The target was a DUF427 domain-containing protein from Aureimonas.

Target sequence: MTMSQSEQSVRVERAVGSVVVKHHDAVIAASKAALVVHGEREAPIYYLPRQDVYFEQMTAAELPGRGAPDDRSWFSVTASGGGLDHAAWVLRRPEGELAAVEGYVGFDPDKLSVMAD

Starting nanobody, numbered sequentially: QVQLVESGGGLVQAGGSLRLSCAASGFISEIFLMAWYRQAPGKEREWVAAITGRNGITRYADSVKGRFTISRDNAKNTVYLQMNSLKPEDTAVYYCNVLAVTGSGRTGNYWGQGTQVTVSA

In silico complex, binder last:
Amino acid sequence: MTMSQSEQSVRVERAVGSVVVKHHDAVIAASKAALVVHGEREAPIYYLPRQDVYFEQMTAAELPGRGAPDDRSWFSVTASGGGLDHAAWVLRRPEGELAAVEGYVGFDPDKLSVMAD
Amino acid sequence: QVQLVESGGGLVQAGGSLRLSCAASGFISEIFLMAWYRQAPGKEREWVAAITGRNGITRYADSVKGRFTISRDNAKNTVYLQMNSLKPEDTAVYYCNVLAVTGSGRTGNYWGQGTQVTVSA
């Protein structure tokens, strides 16, 4: 059983090895320079540099998803398999510990396959 | 240029075993991920198993957990799929997939030609 979010602080660390983000057989992103954020959600959230993201596999969402935070620009995955609305994001003005991921793309581990080596 | 060659497919009775191999050749600086996919007739290709290039972290589709084991030989850039307790529903063409950095420094997503596995009742 996980303690409430009020007892954890957000931490940002370098991922030790490569991180690969896929949807089915489509590569969405792959990097040796990923950051991992703990405390933002129950699961660790990986952020990859923009240059390591295959944006041709995604399309920008014009509006935030329902119930989703309004502090970020959202992307939907358009690769085969469909239906992955609002699966990735860029934080617009991250503050505090999250300032480290400014300009990185975050990926939803519940919607995409994220494998950290 | 990376090339992948699968081998080890064939015909086997239900309950039997096969070991697939996929050898990657060409100028490879680093492998990020090696994986197996399969495609049965009339169905979409589906992921089966994956192994990461550095630490060998493995993941499996639910339908094969406990029966299939993915492994690799780092020295040979070769990935294996040990398939035990085979069922007729495992019948498919099995494809090797490698995500790697080549000599040009770009990340590439490479596929093999496939090897047929047929499991008879």

All structures and outcomes described here were computed predictions, and no binding was measured.

## Variant 1

Three CDR2 residues of the nanobody were mutated: Thr52 to Ser, Arg54 to Ser and Arg59 to Thr. Thr52 and the Arg54 backbone had hydrogen-bonded to target Asp117, while Arg59 had bonded to the backbone of target Val114 and lain against Met115. Predicted binding was much weaker than for the starting nanobody, which remained the working design. No reliable pose emerged, and the loss could not be assigned to one mutation.

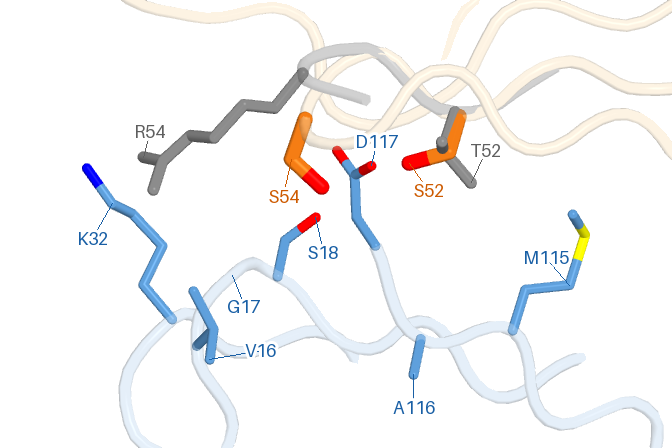
Arg54 to Ser and Thr52 to Ser, overlaid on the earlier pose near target Met115 and Asp117, with old side chains gray, new ones orange and target residues blue. Dashes in these pictures mark polar contacts in a single prediction; the text follows the consensus of the predictions, so the two can differ.

## Variant 2

The mutation Thr107 to Arg altered a CDR3 residue that had grazed target Ala30 and Tyr54. The variant ranked worse and was dropped. Its placement was uncertain, but a long, charged side chain may have fitted poorly there.

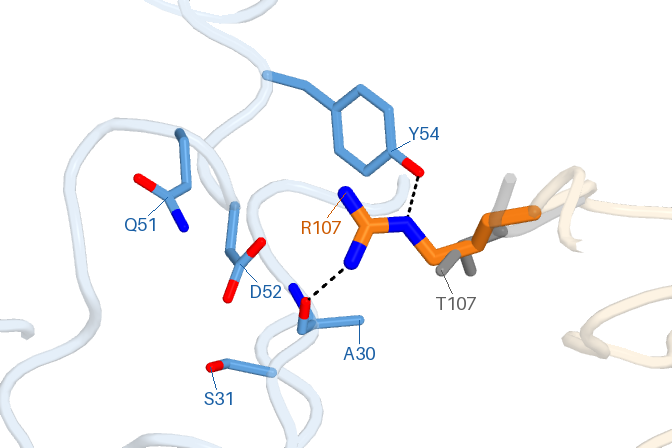
Thr107 to Arg, with target Ala30, Asp52 and Tyr54.

## Variant 3

Phe32 to Ile in CDR1 was combined with Asn55 to Gly in CDR2 and Gly108 to Tyr in CDR3. Phe32 had rested against target Ser18, Val20, Ala30 and Lys32, Asn55 had hydrogen-bonded to target Asp117, and Gly108 had made no consistent contact. The set was predicted to destabilize the complex greatly and was discarded. No pose was dependable, though removing the Asn55 amide was one plausible cost.

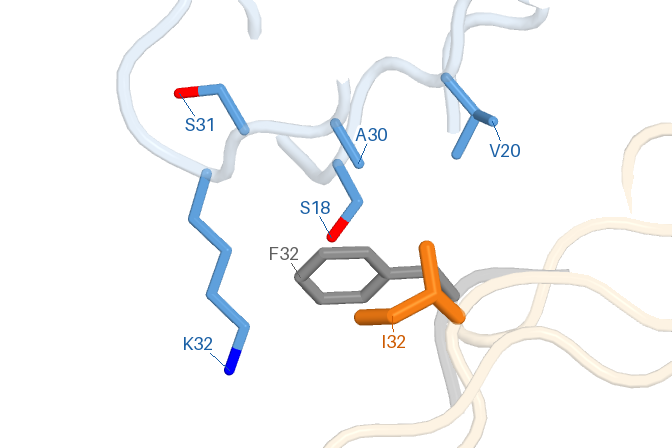
Phe32 to Ile, with target Ser18, Val20, Ala30 and Lys32.

## Variant 4

Asn97, which had hydrogen-bonded to target Lys22 from the base of CDR3, was mutated to Val. This variant was expected to be a much weaker binder and was set aside. It could not be placed reliably. Valine's side chain cannot accept a hydrogen bond, so the lysine probably lost a polar partner.

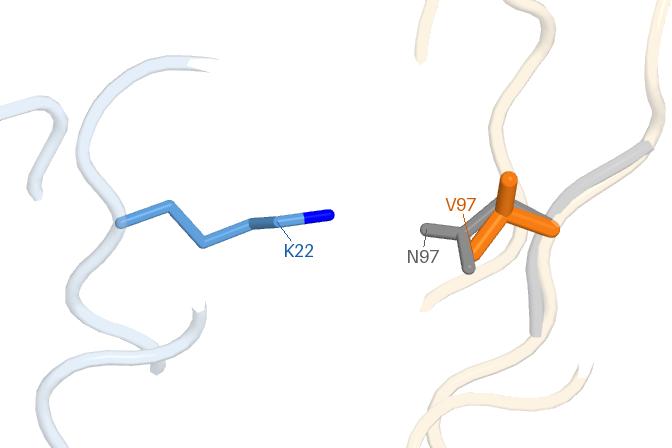
Asn97 to Val, overlaid on the earlier pose beside target Lys22.

## Variant 5

The CDR2 mutation Ile57 to Tyr replaced a residue in marginal contact with target Met115, Ala116 and Asp117. The variant ranked far worse, leaving the working design unchanged. Those light contacts did not explain the drop, and with no trustworthy pose, crowding by the ring remained a guess.

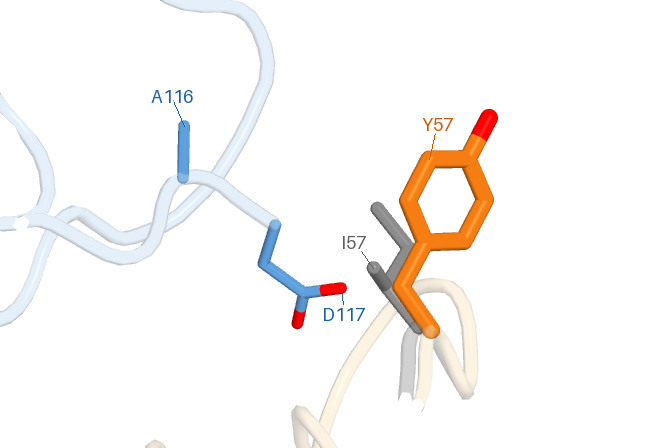
Ile57 to Tyr, overlaid on the earlier pose near target Ala116 and Asp117.

## Variant 6

Phe32 to Leu in CDR1 accompanied Leu99 to Ile and Asn109 to Val in CDR3. Phe32 had touched target Ser18, Val20, Ala30 and Lys32, Leu99 had touched target Val20 and Val27, and Asn109 had also met Val27. Predicted binding was much stronger, and this became the working design.

Leu32 retained target Ser18 and Lys32, Ile99 retained both valines, and Val109 contacted target Val27 and Tyr54. Nanobody Asn55 gained a hydrogen bond to target Asp117. The aliphatic side chains may have fitted this largely nonpolar strand surface more closely, although this variant alone could not separate their effects.

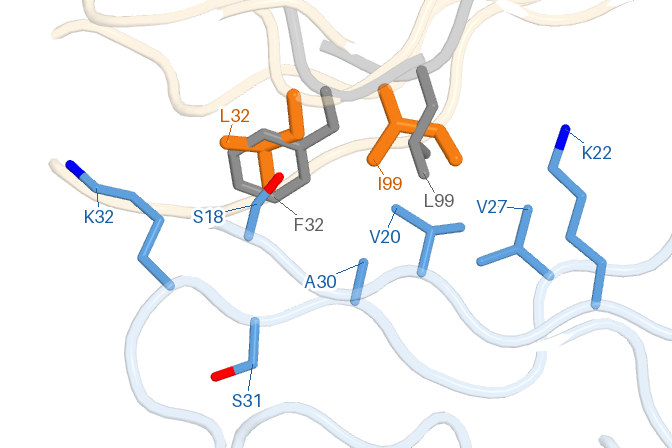
Phe32 to Leu and Leu99 to Ile, with target Ser18, Val20, Val27 and Lys32.

## Variant 7

Leu33 to Phe in CDR1 was made with Ala50 to Phe and Arg59 to Met in CDR2. All three original residues had contacted target Met115. Leu33 had also reached target Val20, and Arg59 had bonded to the target Val114 backbone. The variant ranked far worse and was rejected. No credible pose was found, but two added rings may have overfilled the space around the methionine.

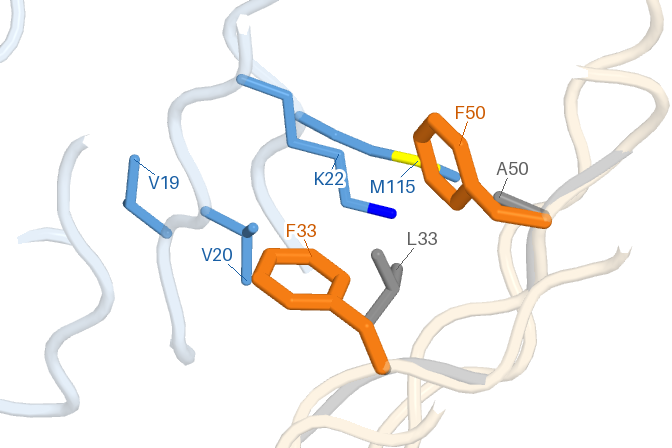
Leu33 to Phe and Ala50 to Phe, overlaid on the earlier pose near target Val20 and Met115.

## Variant 8

Ile99, seated against target Val20 and Val27, was returned to Leu. The reversion was predicted to destabilize the complex greatly, so Ile99 stayed. No reliable pose remained. This isolated Ile99 as important to the working design. Since both isomers had reached the same valines, isoleucine's branching near the backbone may have improved the fit or steadied CDR3.

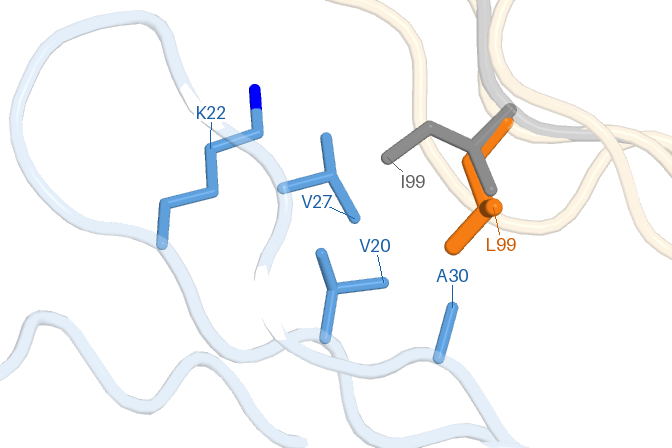
Ile99 to Leu, overlaid on the earlier pose near target Val20 and Val27.

## Variant 9

Arg54 to Ser was tested alone, at a CDR2 position whose backbone had hydrogen-bonded to target Asp117. A much weaker binder was expected, and the mutation was dropped. The pose was unresolved, and the old contact offered no explanation, since serine has the same backbone. Arginine may have supported the loop or attracted the aspartate from a distance.

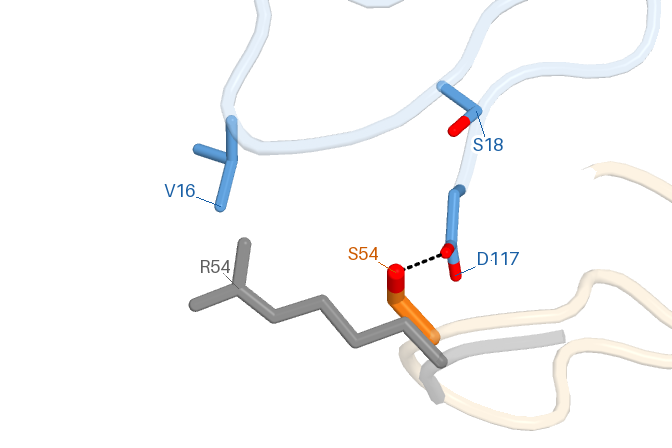
Arg54 to Ser, with target Val16, Ser18 and Asp117.

## Variant 10

Gly53, which had only brushed target Asp117, was mutated to Arg. Predicted binding was far weaker, and the glycine was retained.

Arg53 likewise made little contact with the aspartate. Nanobody Val101 and Thr107 gained packing on target Lys32 and Ala30, respectively, but hydrogen bonds were lost from Tyr37 to the target His24 backbone, Asn55 to target Asp117, and Asn97 to target Lys22. Such scattered changes suggested that the added bulk shifted the whole nanobody.

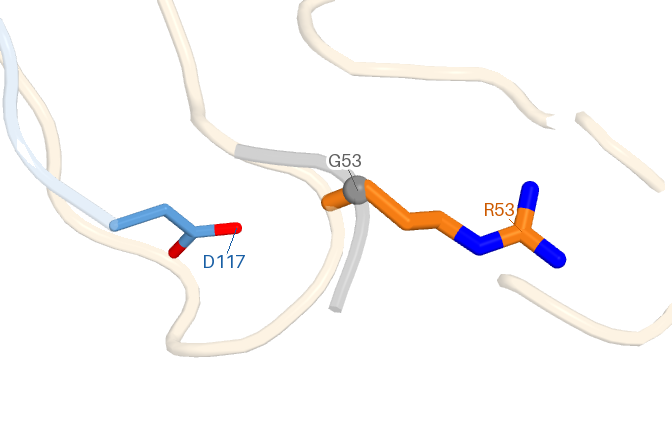
Gly53 to Arg, beside target Asp117.

## Variant 11

Each CDR received a mutation: Ala35 to Gly, Arg54 to Tyr and Ile99 to Pro. Ala35 had skimmed target Lys22, the Arg54 backbone had bonded to target Asp117, and Ile99 had covered target Val20 and Val27. The combination ranked far worse and was abandoned. It gave no dependable pose. Positions 54 and 99 had each proved sensitive alone, so either could have been responsible.

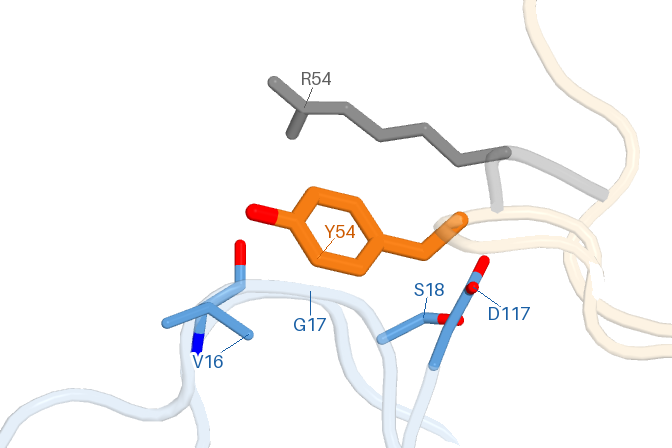
Arg54 to Tyr, overlaid on the earlier pose near target Ser18 and Asp117.

## Variant 12

Arg59 to Tyr replaced the CDR2 side chain that had lain along target Met115 and bonded to the Val114 backbone. Predicted binding was essentially unchanged, and the working design kept Arg59.

Tyr59 still contacted target Met115 and bonded instead to the Ala116 backbone. Nanobody Trp47 gained contact with the methionine as Thr52 lost it. The exchanges apparently balanced, suggesting that positive charge was dispensable here.

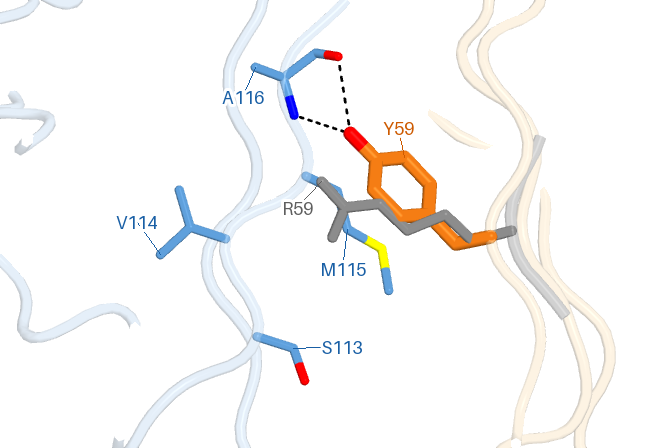
Arg59 to Tyr, with target Val114, Met115 and Ala116.

## Variant 13

In CDR3, Val109 had packed against target Val27 and Tyr54, and it was mutated to Asp. The change was predicted to stabilize the complex and was carried forward.

Asp109 kept only the contact with target Val27, and nanobody Ile99 lost target Val20. The contacts therefore did not explain the gain, though the position evidently did not need a hydrophobic side chain.

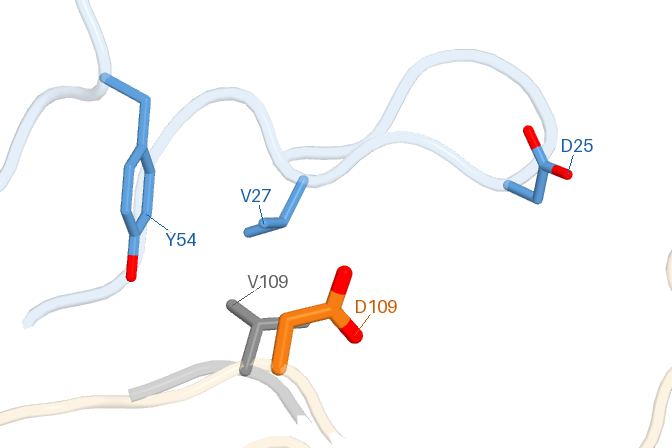
Val109 to Asp, with target Asp25, Val27 and Tyr54.

## Variant 14

Thr107, whose backbone now hydrogen-bonded to target Tyr54, was mutated to Pro. This variant was expected to be a stronger binder and became the working design.

Pro107 preserved that bond and packed against target Ala30. Nanobody Ile99 regained target Val20 and Arg106 met target Asp52, although Arg54 came near the similarly charged target Lys32. The compact ring probably stiffened CDR3 and suited a small nonpolar patch where arginine had fared poorly.

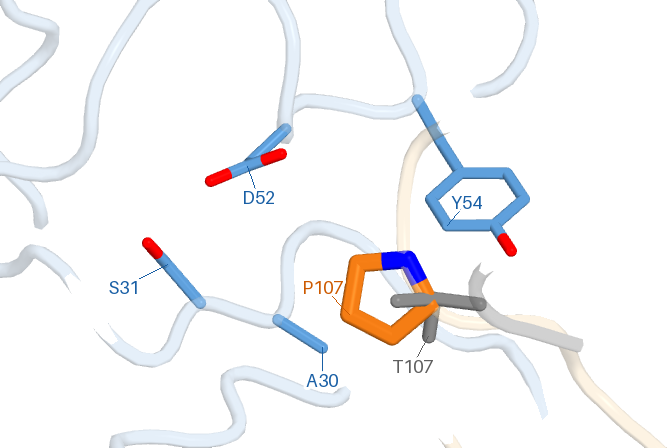
Thr107 to Pro, with target Ala30, Asp52 and Tyr54.

## Variant 15

Leu32 to Asp, Thr52 to Ser and Asn97 to Gln were introduced together. Leu32 had contacted target Ser18 and Lys32, Thr52 had touched target Met115 and bonded to Asp117, and Asn97 had bonded to target Lys22. Predicted binding became much weaker, and none was kept. Without a reliable pose, lost nonpolar packing and an overlong amide at position 97 were both possible causes.

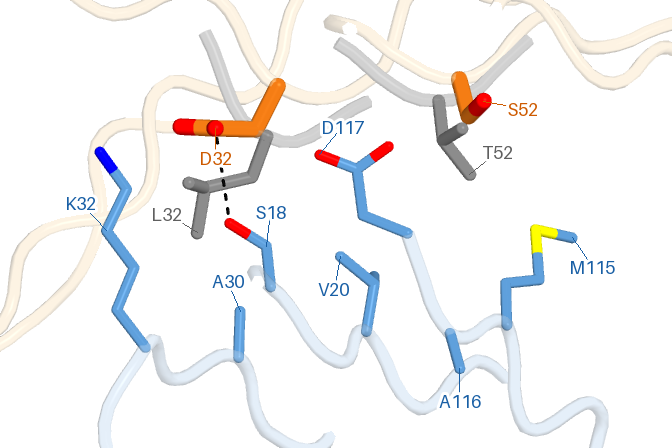
Leu32 to Asp and Thr52 to Ser, with target Ser18, Lys32, Met115 and Asp117.

## Variant 16

The CDR1 mutation Leu33 to Tyr enlarged a side chain that had contacted target Val20 and Met115. The variant ranked about the same, and Leu33 was retained. Tyr33 kept both contacts and added target Lys22. A ring thus appeared tolerable here, suggesting that Phe33 was not the main problem in variant 7.

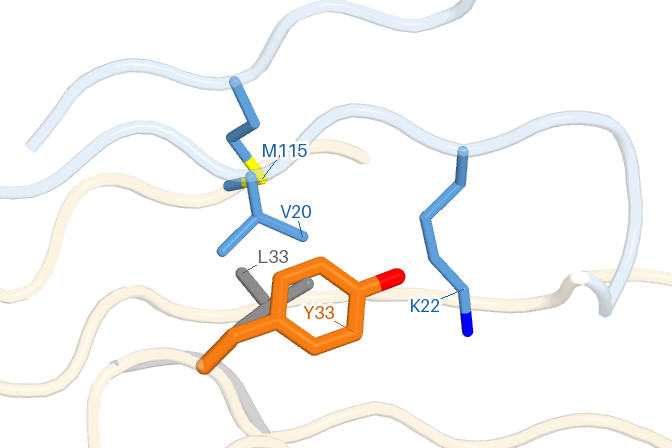
Leu33 to Tyr, with target Val20, Lys22 and Met115.

## Final design and target preferences

The best design was variant 14, carrying Phe32 to Leu, Leu99 to Ile, Thr107 to Pro and Asn109 to Asp. Its predicted binding was far stronger than that of the starting nanobody, and its interface was modelled with confidence.

Final sequence: QVQLVESGGGLVQAGGSLRLSCAASGFISEILLMAWYRQAPGKEREWVAAITGRNGITRYADSVKGRFTISRDNAKNTVYLQMNSLKPEDTAVYYCNVIAVTGSGRPGDYWGQGTQVTVSA

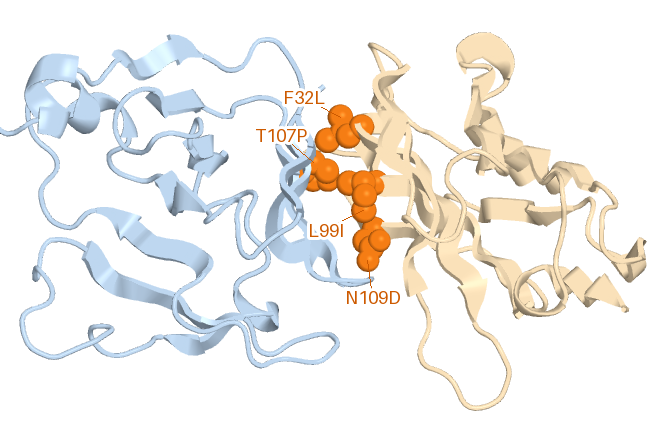
The final complex, with the target pale blue, the nanobody pale orange and side chains differing from the start as orange spheres.

The predictions favored nonpolar cover for target Val20, Val27, Ala30 and Met115, supplied by nanobody Ile99, Pro107, Leu33 and Ala50, with Leu32 alongside. Shape mattered at position 99, where Ile far outranked Leu. Position 33 accepted Leu or Tyr, position 59 accepted Arg or Tyr, and Asp outranked Val at 109.

The favored polar partners were nanobody Asn97 and Tyr37 for target Lys22, and Thr52, Asn55 and the Arg54 backbone for target Asp117. Salt bridges joined nanobody Glu30, Arg45 and Arg106 to target Lys32, Asp25 and Glu56, respectively, but were never tested by mutation.

The predictions disfavored Arg at nanobody positions 53 and 107, Ser at 54, Tyr at 57 and Val at 97. Several of these replaced residues with little side-chain contact, so sparse contact did not make a position safe to change.